The target is a bacterial cysteine hydrolase of the isochorismatase family.

Target sequence: MASTGQRLKGRDGTARTALLLIDFINDLDFEHGERLAPQALAAARATAALRARAYEAGVPVIYVNDNFGRWQSRFDQAVRHCRRAGGRGRQIARLLAPRTQDYFVLKPMHSGFYLTSLSLLLEHLGVRRLILTGLLADSCVLFTAHDAYLHRYRITVPPDCVASIEPAHAEQALEHMRRNLKALIKPSTKIQFRGEHGA

Starting binder sequence: MKVGKNEVEVVQIGDNVLMIAAPMPKITKEELYETVMEAIEIYIKENKPKNPESYREAGKEIYRQLRVAQRRYPGIDGRFVAAAPLSN

Folding the sequences together gives this model.
């Protein structure tokens, strides 16, 4: 019988936080990837700093990346927006290289929850609060935030840790998440991880 | 748990789901299979489930999922997470 003494709390108000890094590990080699690359790199640098603080606080870090499944429909175009750029993807991958204790979850579609083990992992970790970072703010991050809301997670999105090809699209997605998903839109430098109350 | 040098996390979620988080940055597909299936056998020995074959079946499915990850992200550190149903 598994030990009950290692149960992690999943209750609201006292729930553990996880930091999600969505689609940062990719080659950014797609149409408009060069336009995204400076913004993605800036987001990656801010996320690297936030991740370092998460590590210090014992906050679990979870990578959520597409596996580039064989969807040959309009979804392929959206997935391509999340996954490709030449050269600059390597800089981001170096900045955000996972550590051996980090978790890595593959996703076949836009949302990190859809047909993945993410919700099971979060339940195991006792997580009810998510900090969402990654690419694109108006695609995989947005879709993941929607599913997180449906699963009743509390959501924080640091605007300096997400990017879209067009900055206006990132702004629109962030406002949507704030209004409709009750997300806290909070710069990464304002997020506190003291004890298990980070967000 | 440890399987050789690898720290593998095996978790049953409720009655119906087995989840494994496994590092795989520098191992062959054969080593990955052996790592997963040995972790399953250790879990079976320690927990003595009613239907151990269900756990072996879940392990094989989890291996297939982890292989997709291994091919797509070769050499990347971290514990790759996969899950499969149990028929307990």
């Amino acid at each position: 019988m598994a030990s009950t003494g290692q149960r992690l709390k999943g209750r609201d108000g006292t729930a553990r936080t996880a930091l999600l890094l969505i689609d940062f590990i990719n080659d950014l080699d797609f149409e408009h990837g060069e336009r995204l690359a400076p913004q993605a790199l800036a987001a990656a640098r801010a996320t690297a700093a936030l991740r370092a603080r998460a590590y210090e606080a014992g906050v679990p870090v979870i990578y959520v990346n597409d596996n580039f499944g064989r969807w040959q429909s309009r979804f392929d175009q959206a997935v391509r927006h999340c996954r490709r750029a030449g050269g600059r993807g390597r800089q981001i991958a170096r900045l955000l290289a996972p550590r051996t204790q980090d978790y890595f979850v593959l996703k076949p579609m836009h949302s990190g929850f859809y047909l993945t083990s993410l919700s099971l992992l979060l339940e195991h970790l006792g997580v009810r609060r998510l900090i969402l970072t990654g690419l694109l703010a108006d695609s995989c991050v947005l879709f993941t935030a929607h599913d997180a809301y449906l699963h009743r997670y509390r959501i924080t999105v640091p605007p300096d840790c997400v990017a879209s090809i067009e900055p206006a699209h990132a702004e629109q997605a962030l406002e949507h998440m704030r209004r409709n998903l009750k997300a806290l839109i909070k710069p990464s430098t304002k997020i506190q991880f003291r004890g298990e109350h980070g967000a | 748990m440890k399987v050789g040098k690898n720290e593998v996390e095996v978790v049953q979620i409720g009655d119906n789901v087995l989840m494994i988080a496994a590092p795989m940055p520098k191992i062959t597909k054969e080593e990955l299979y052996e790592t997963v299936m040995e972790a399953i056998e250790i879990y079976i020995k320690e927990n003595k489930p009613k239907n151990p074959e269900s756990y072996r079946e879940a392990g094989k499915e989890i291996y297939r999922q982890l292989r997709v990850a291994q091919r797509r992200y070769p050499g990347i550190d971290g514990r790759f997470v996969a899950a499969a149903p149990l028929s307990n």

All structures and binding outcomes here are computational predictions, and none has been measured.

## Design 1

The binder's Y73 lies against the target's I25, N65, F104 and L106, hydrogen bonding to N65 and the D66 backbone, while A82 grazes target S117. What follows from Y to S at position 73 and A to V at position 82?

The design ranks far below the starting binder, which remains the parent sequence. S73 only brushes target L106, and V82 still just grazes S117. Serine is probably too short to fill the tyrosine's place.

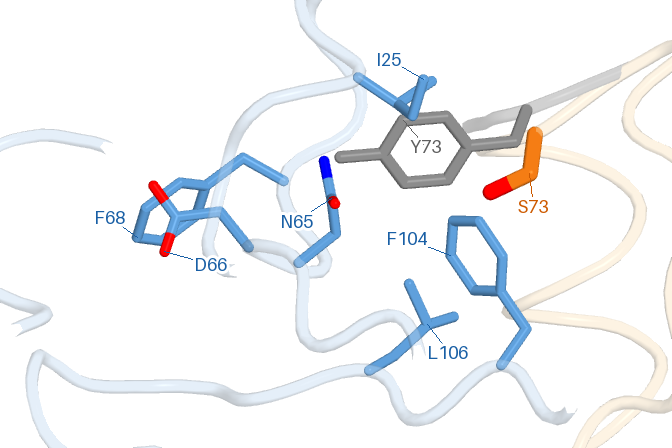
Y to S at position 73, with the old side chain gray, the new one orange and target residues, including N65, F104 and L106, blue. These views use one predicted model apiece and draw its polar contacts as dashes; the text goes by what most predictions agree on, which may be fewer bonds.

## Design 2

Binder V11, on a strand, rests against target H124, and Y73 reaches from a helix to target N65 and F104. How does V to T at position 11 fare with Y to V at position 73?

The pair heavily underperforms the parent sequence in silico. T11 adds a hydrogen bond to target H124, but V73 touches only target F68 and L106. Losing the tyrosine's ring and hydroxyl is the likelier cost.

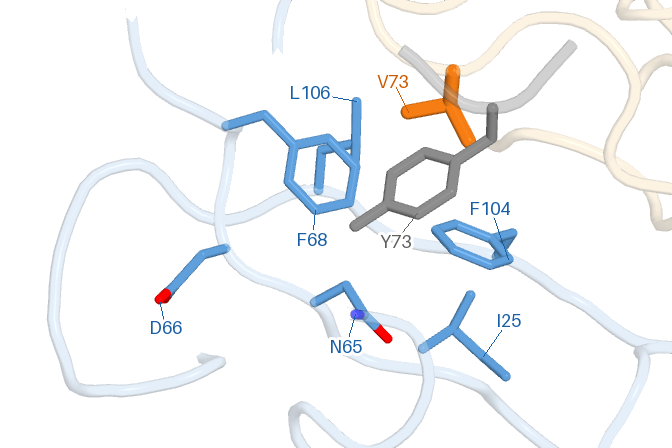
Y to V at position 73, among target N65, F68, F104 and L106.

## Design 3

Binder R72 contacts target N67, while Y73 and F80 both meet target F104. What about R to L at position 72, Y to I at position 73 and F to V at position 80?

This ranks far lower than the parent sequence. L72 keeps target N67, but I73 retains only F104, which V80 hardly reaches. Smaller aliphatic groups seem poor substitutes for these rings, though the edits cannot be separated.

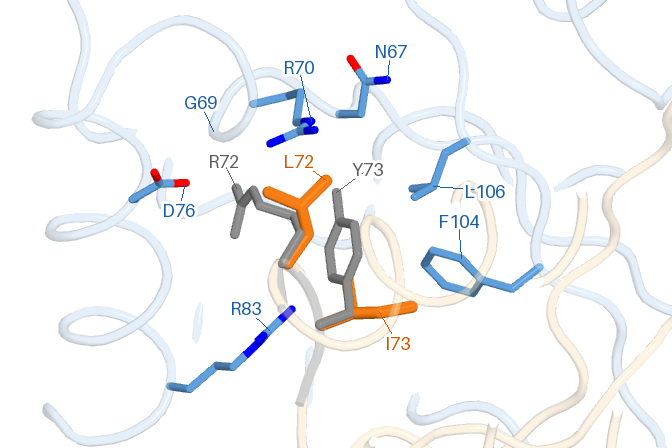
Y to I at position 73 and R to L at position 72, with the old binder overlaid on the new pose, near target N67, F104 and L106.

## Design 4

The binder's R72 leans on N67 in a target loop. What does R to A at position 72 do alone?

It outperforms the parent sequence in silico and is carried forward. A72 has no steady contact with the target, so new contacts do not explain the gain. Perhaps alanine supports the binder's helix while removing a flexible, charged group that contributes little.

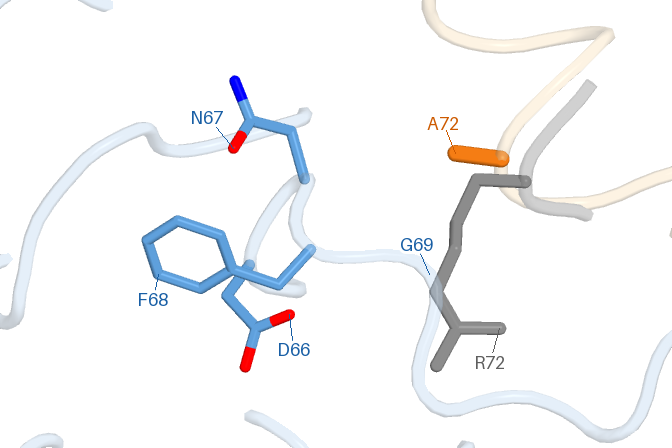
R to A at position 72, beside target D66, N67, F68 and G69.

## Design 5

Binder I76 touches target P98 and F104, F80 also touches F104, and V81 meets target Y103 and V105. Where do I to V at position 76, F to I at position 80 and V to I at position 81 leave the design?

They leave it ranked far below the parent sequence. All those contacts persist, and I81 adds target S117 and L121, so the contacts offer no clear explanation. Side-chain shape may matter here as well as hydrophobicity.

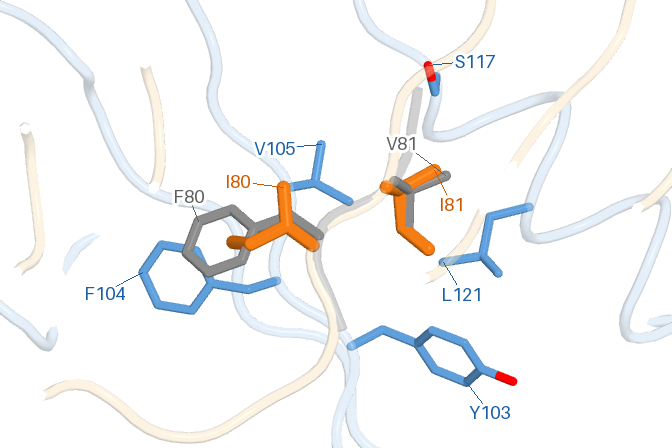
V to I at position 81 and F to I at position 80, with target Y103, F104, V105, S117 and L121.

## Design 6

I27 sits in a binder loop with no steady target contact. Does I to M at position 27 make a difference?

The design ranks about level with the parent sequence, and the edit is not kept. M27 also finds no lasting partner, which fits a neutral result. Elsewhere, the backbone of binder A83 gains a hydrogen bond to target S117, without evident benefit.

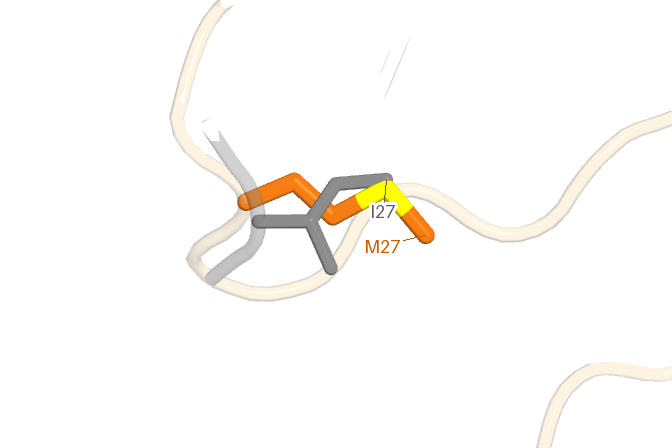
I to M at position 27, with no target residue near enough to draw.

## Design 7

Binder M19 lies against L120, L121 and H124 on a target helix, E46 has no steady target contact, and D77, in a loop, touches target R99. What comes of M to L at position 19, E to K at position 46 and D to P at position 77?

The design ranks far higher and becomes the parent sequence, with all three edits. L19 contacts target L120 and L121, P77 meets target P98, and K46 stays off the interface. Leucine may suit the hydrophobic patch, and proline may stiffen the loop, but no single edit can be credited.

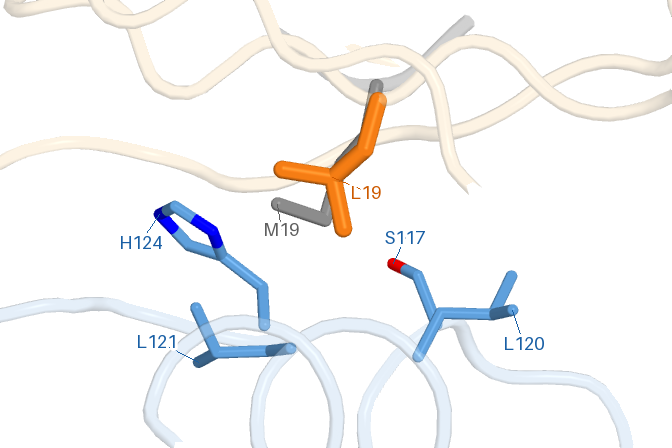
M to L at position 19, facing target S117, L120, L121 and H124.

## Design 8

Binder L19 now sits against target L120 and L121, and F80 against target F104. How do L to Q at position 19 and F to Y at position 80 compare?

Together they underperform the parent sequence in silico by a wide margin. Q19 trades its hydrophobic contacts for a hydrogen bond to the backbone of target L121, while Y80 touches target F104 and L106. A polar amide among leucines is a plausible cost, though the added hydroxyl may contribute.

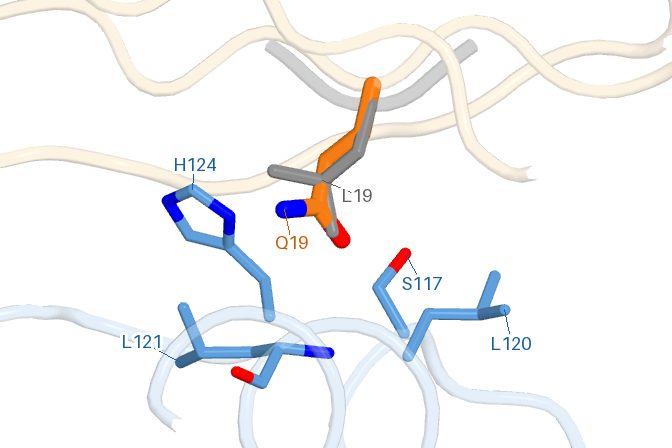
L to Q at position 19, beside target L120, L121 and H124.

## Design 9

A69, on the binder's second helix, touches target L106. What happens with A to I at position 69?

The ranking drops far below that of the parent sequence, even though I69 reaches target F104 as well as L106. The space probably suits a methyl group, and a bulky, branched side chain may crowd its neighbours or strain the helix.

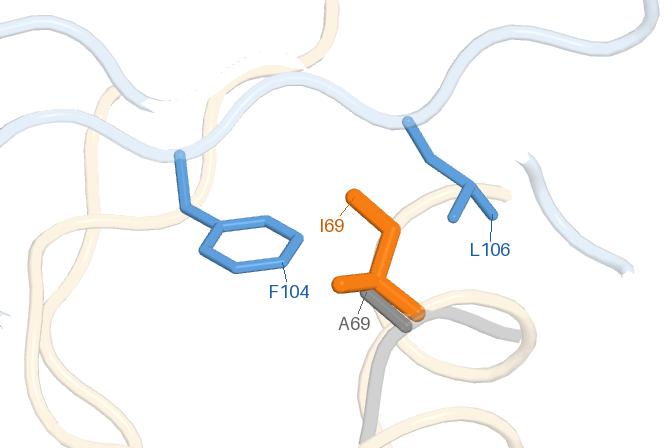
A to I at position 69, next to target F104 and L106.

## Design 10

Binder V17, on a strand, contacts target L120, while P74, in a loop, has no steady partner on the target. What is the effect of V to K at position 17 with P to S at position 74?

This design ranks higher, and both edits enter the parent sequence. K17 keeps target L120, plausibly through its hydrocarbon stem, and S74 brushes target Q72. Binder V68, F80 and A83 gain contacts with target N67, L106 and S117 respectively, while Y73 loses target I25 and V81 loses a backbone hydrogen bond to S117. The interface may settle differently, through either edit or both.

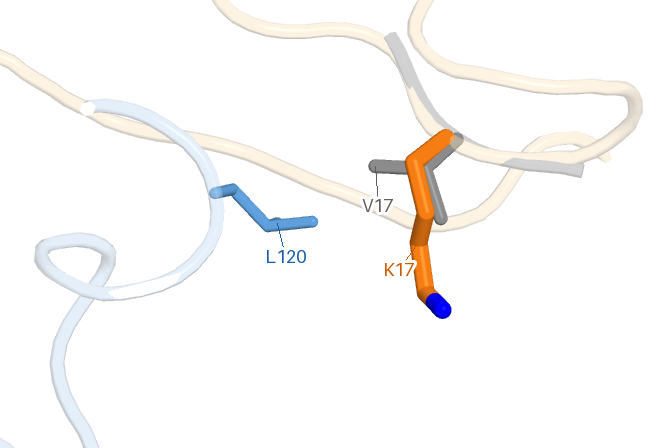
V to K at position 17, beside target L120.

## Design 11

Binder V11 touches target H124, and G78, in a loop, skims target R99, T100 and D102. What should we expect from V to I at position 11 and G to R at position 78?

The result ranks far lower than the parent sequence. The binder cannot be placed reliably, so no new contacts can be read. Glycine allows backbone angles that other residues resist, and this loop may need them, although position 11 could also matter.

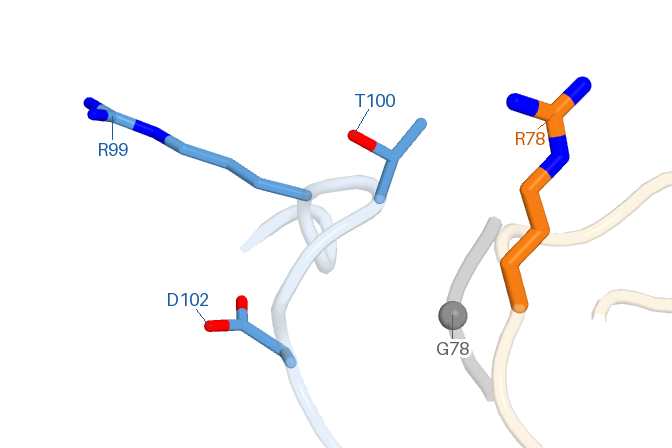
G to R at position 78, near target R99, T100 and D102.

## Design 12

Binder I76 contacts target W71 and P98, G78 skims the target loop around T100, and F80 meets target F104 and L106. What if the edits are I to V at position 76, G to Q at position 78 and F to L at position 80?

In silico, the combination greatly underperforms the parent sequence. No dependable arrangement of the complex emerges. Losing the glycine is again a suspect, but so is shrinking the hydrophobic residues on either side.

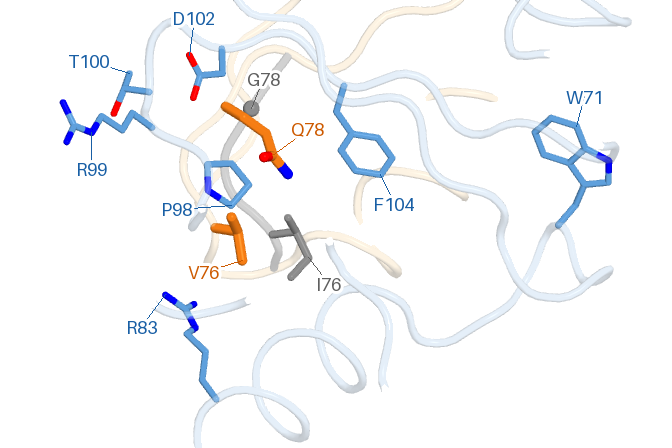
G to Q at position 78 and I to V at position 76, with target W71, P98, T100 and F104.

## Design 13

The binder's I76 nestles against the rings of target W71 and P98. How does I to K at position 76 fare alone?

It ranks lower than the parent sequence. K76 holds no steady target contact, and the hydrogen bonds from binder Y73 to target N65 and from binder A83 to target S117 disappear. This spot appears to prefer a hydrophobic group to a charge that seeks water.

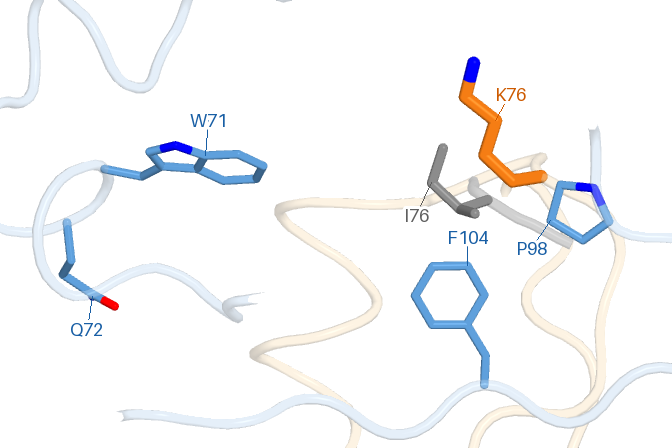
I to K at position 76, near target W71, Q72, P98 and F104.

## Design 14

Binder V68 touches target N67, A69 touches target L106, and G78 lightly meets target R99, T100 and D102. What results from V to T at position 68, A to Y at position 69 and G to R at position 78?

The design falls far below the parent sequence in rank, and its placement on the target is too uncertain to assign contacts. Crowding at positions 69 and 78 would agree with earlier designs, though neither is isolated here.

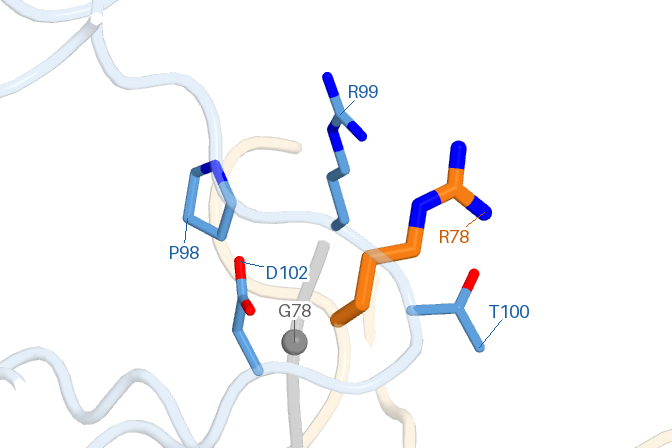
G to R at position 78, alongside target P98, R99, T100 and D102.

## Design 15

Binder K17 rests on target L120, and I76 on target W71 and P98. Which way do K to L at position 17 and I to V at position 76 move the ranking?

The design underperforms the parent sequence in silico. L17 has no steady target contact, and V76 keeps target P98 but exchanges W71 for F104. The binder shifts: its N16 and L18 meet target L120, which L19 leaves, and its E9 loses target Y103. That rearrangement may be the cost, and either edit could cause it.

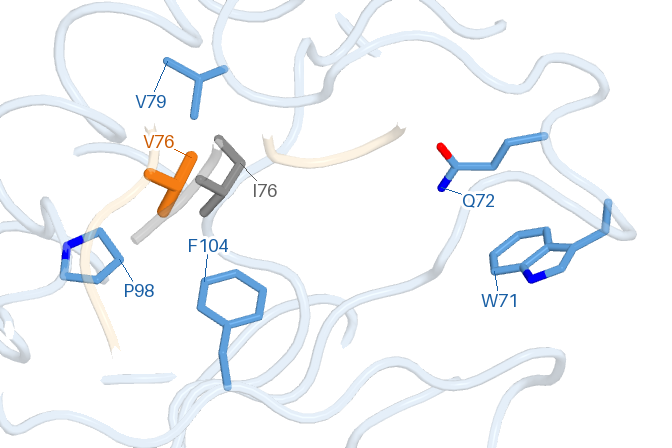
I to V at position 76, among target W71, P98 and F104.

## Design 16

The binder's A72 makes only glancing contact with target G69, W71 and Q72. What does A to T at position 72 change?

The design performs about the same in silico, so the parent sequence keeps alanine. T72 has no steady target contact, and binder F80 loses target L106. Position 72 seems peripheral enough to accept either small residue.

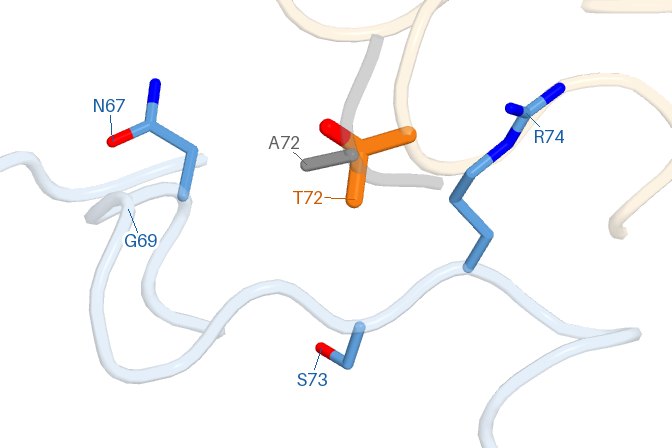
A to T at position 72, near target N67, G69, S73 and R74.

## Design 17

Binder Y73 hydrogen bonds to target N65 and D66 and touches W71, F104 and L106. Binder R79 hydrogen bonds to target Y103 and the Q101 backbone. What follows from Y to W at position 73 and R to I at position 79?

This pair ranks far lower than the parent sequence. W73 makes broad contact and hydrogen bonds to target N67, but loses the tyrosine's hydrogen bonds. I79 keeps backbone pairing with target D102 and F104 without the arginine's side-chain bonds, and binder E9 loses target Y103. Disrupted polar contacts at either site could explain the fall.

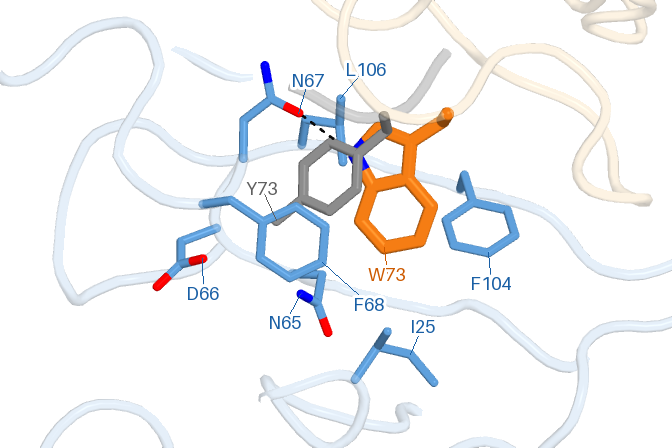
Y to W at position 73, among target N65, D66, N67, F104 and L106.

## Design 18

In the parent sequence, binder P77 lies against target T100. What happens with P to V at position 77?

The design underperforms sharply in silico. V77 touches target R99 and T100, and binder V81 regains its hydrogen bond to target S117, but binder V68, F80 and A83 lose target N67, L106 and S117 respectively. Proline probably matters by shaping the loop and so positioning the segments on either side.

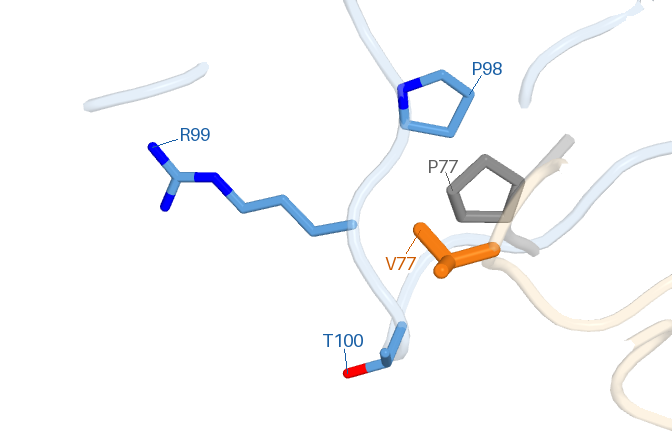
P to V at position 77, beside target P98, R99 and T100.

## What the predictions favor

The best overall is design 10, which ranks far higher than the start and has a confidently predicted interface. It carries V to K at position 17, M to L at position 19, E to K at position 46, R to A at position 72, P to S at position 74 and D to P at position 77.

Final binder sequence: MKVGKNEVEVVQIGDNKLLIAAPMPKITKEELYETVMEAIEIYIKKNKPKNPESYREAGKEIYRQLRVAQRAYSGIPGRFVAAAPLSN

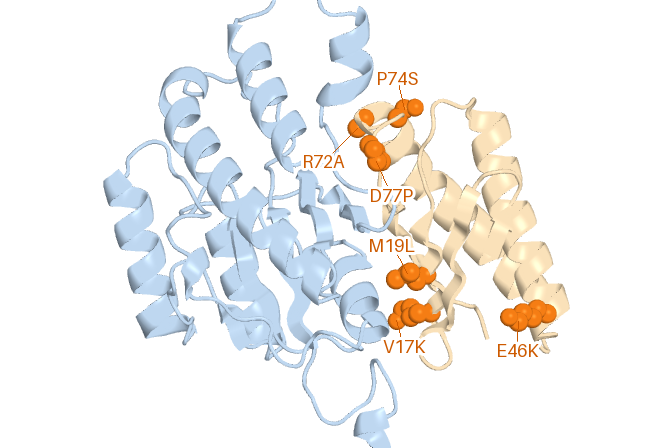
The final complex, with the target pale blue, the binder pale orange and side chains that differ from the start as orange spheres.

The predictions favor a binder strand that pairs with the target's backbone at D102 and F104, here through R79 and V81. Around it, binder R79 and E9 hydrogen bond to target Y103, and F80 lays an aromatic ring against target F104 and L106. Tyrosine at binder position 73 joins that hydrophobic patch while hydrogen bonding to target N65 and D66. Every design replacing it ranks far lower, though each carries other edits too.

The target's L120, L121 and H124 are best met by hydrocarbon, supplied by binder V11, I13, L19 and probably the stem of K17. In the binder's loop, the predictions favor hydrophobic I76, rigid P77 and, less certainly, G78. Small residues suit binder positions 69 and 72.

They argue against bulk at position 69, lysine at 76 and losing the proline at 77. On the evidence of combined edits, they also disfavor a polar residue at 19, large side chains at 78 and aliphatic replacements at 73, 79 or 80.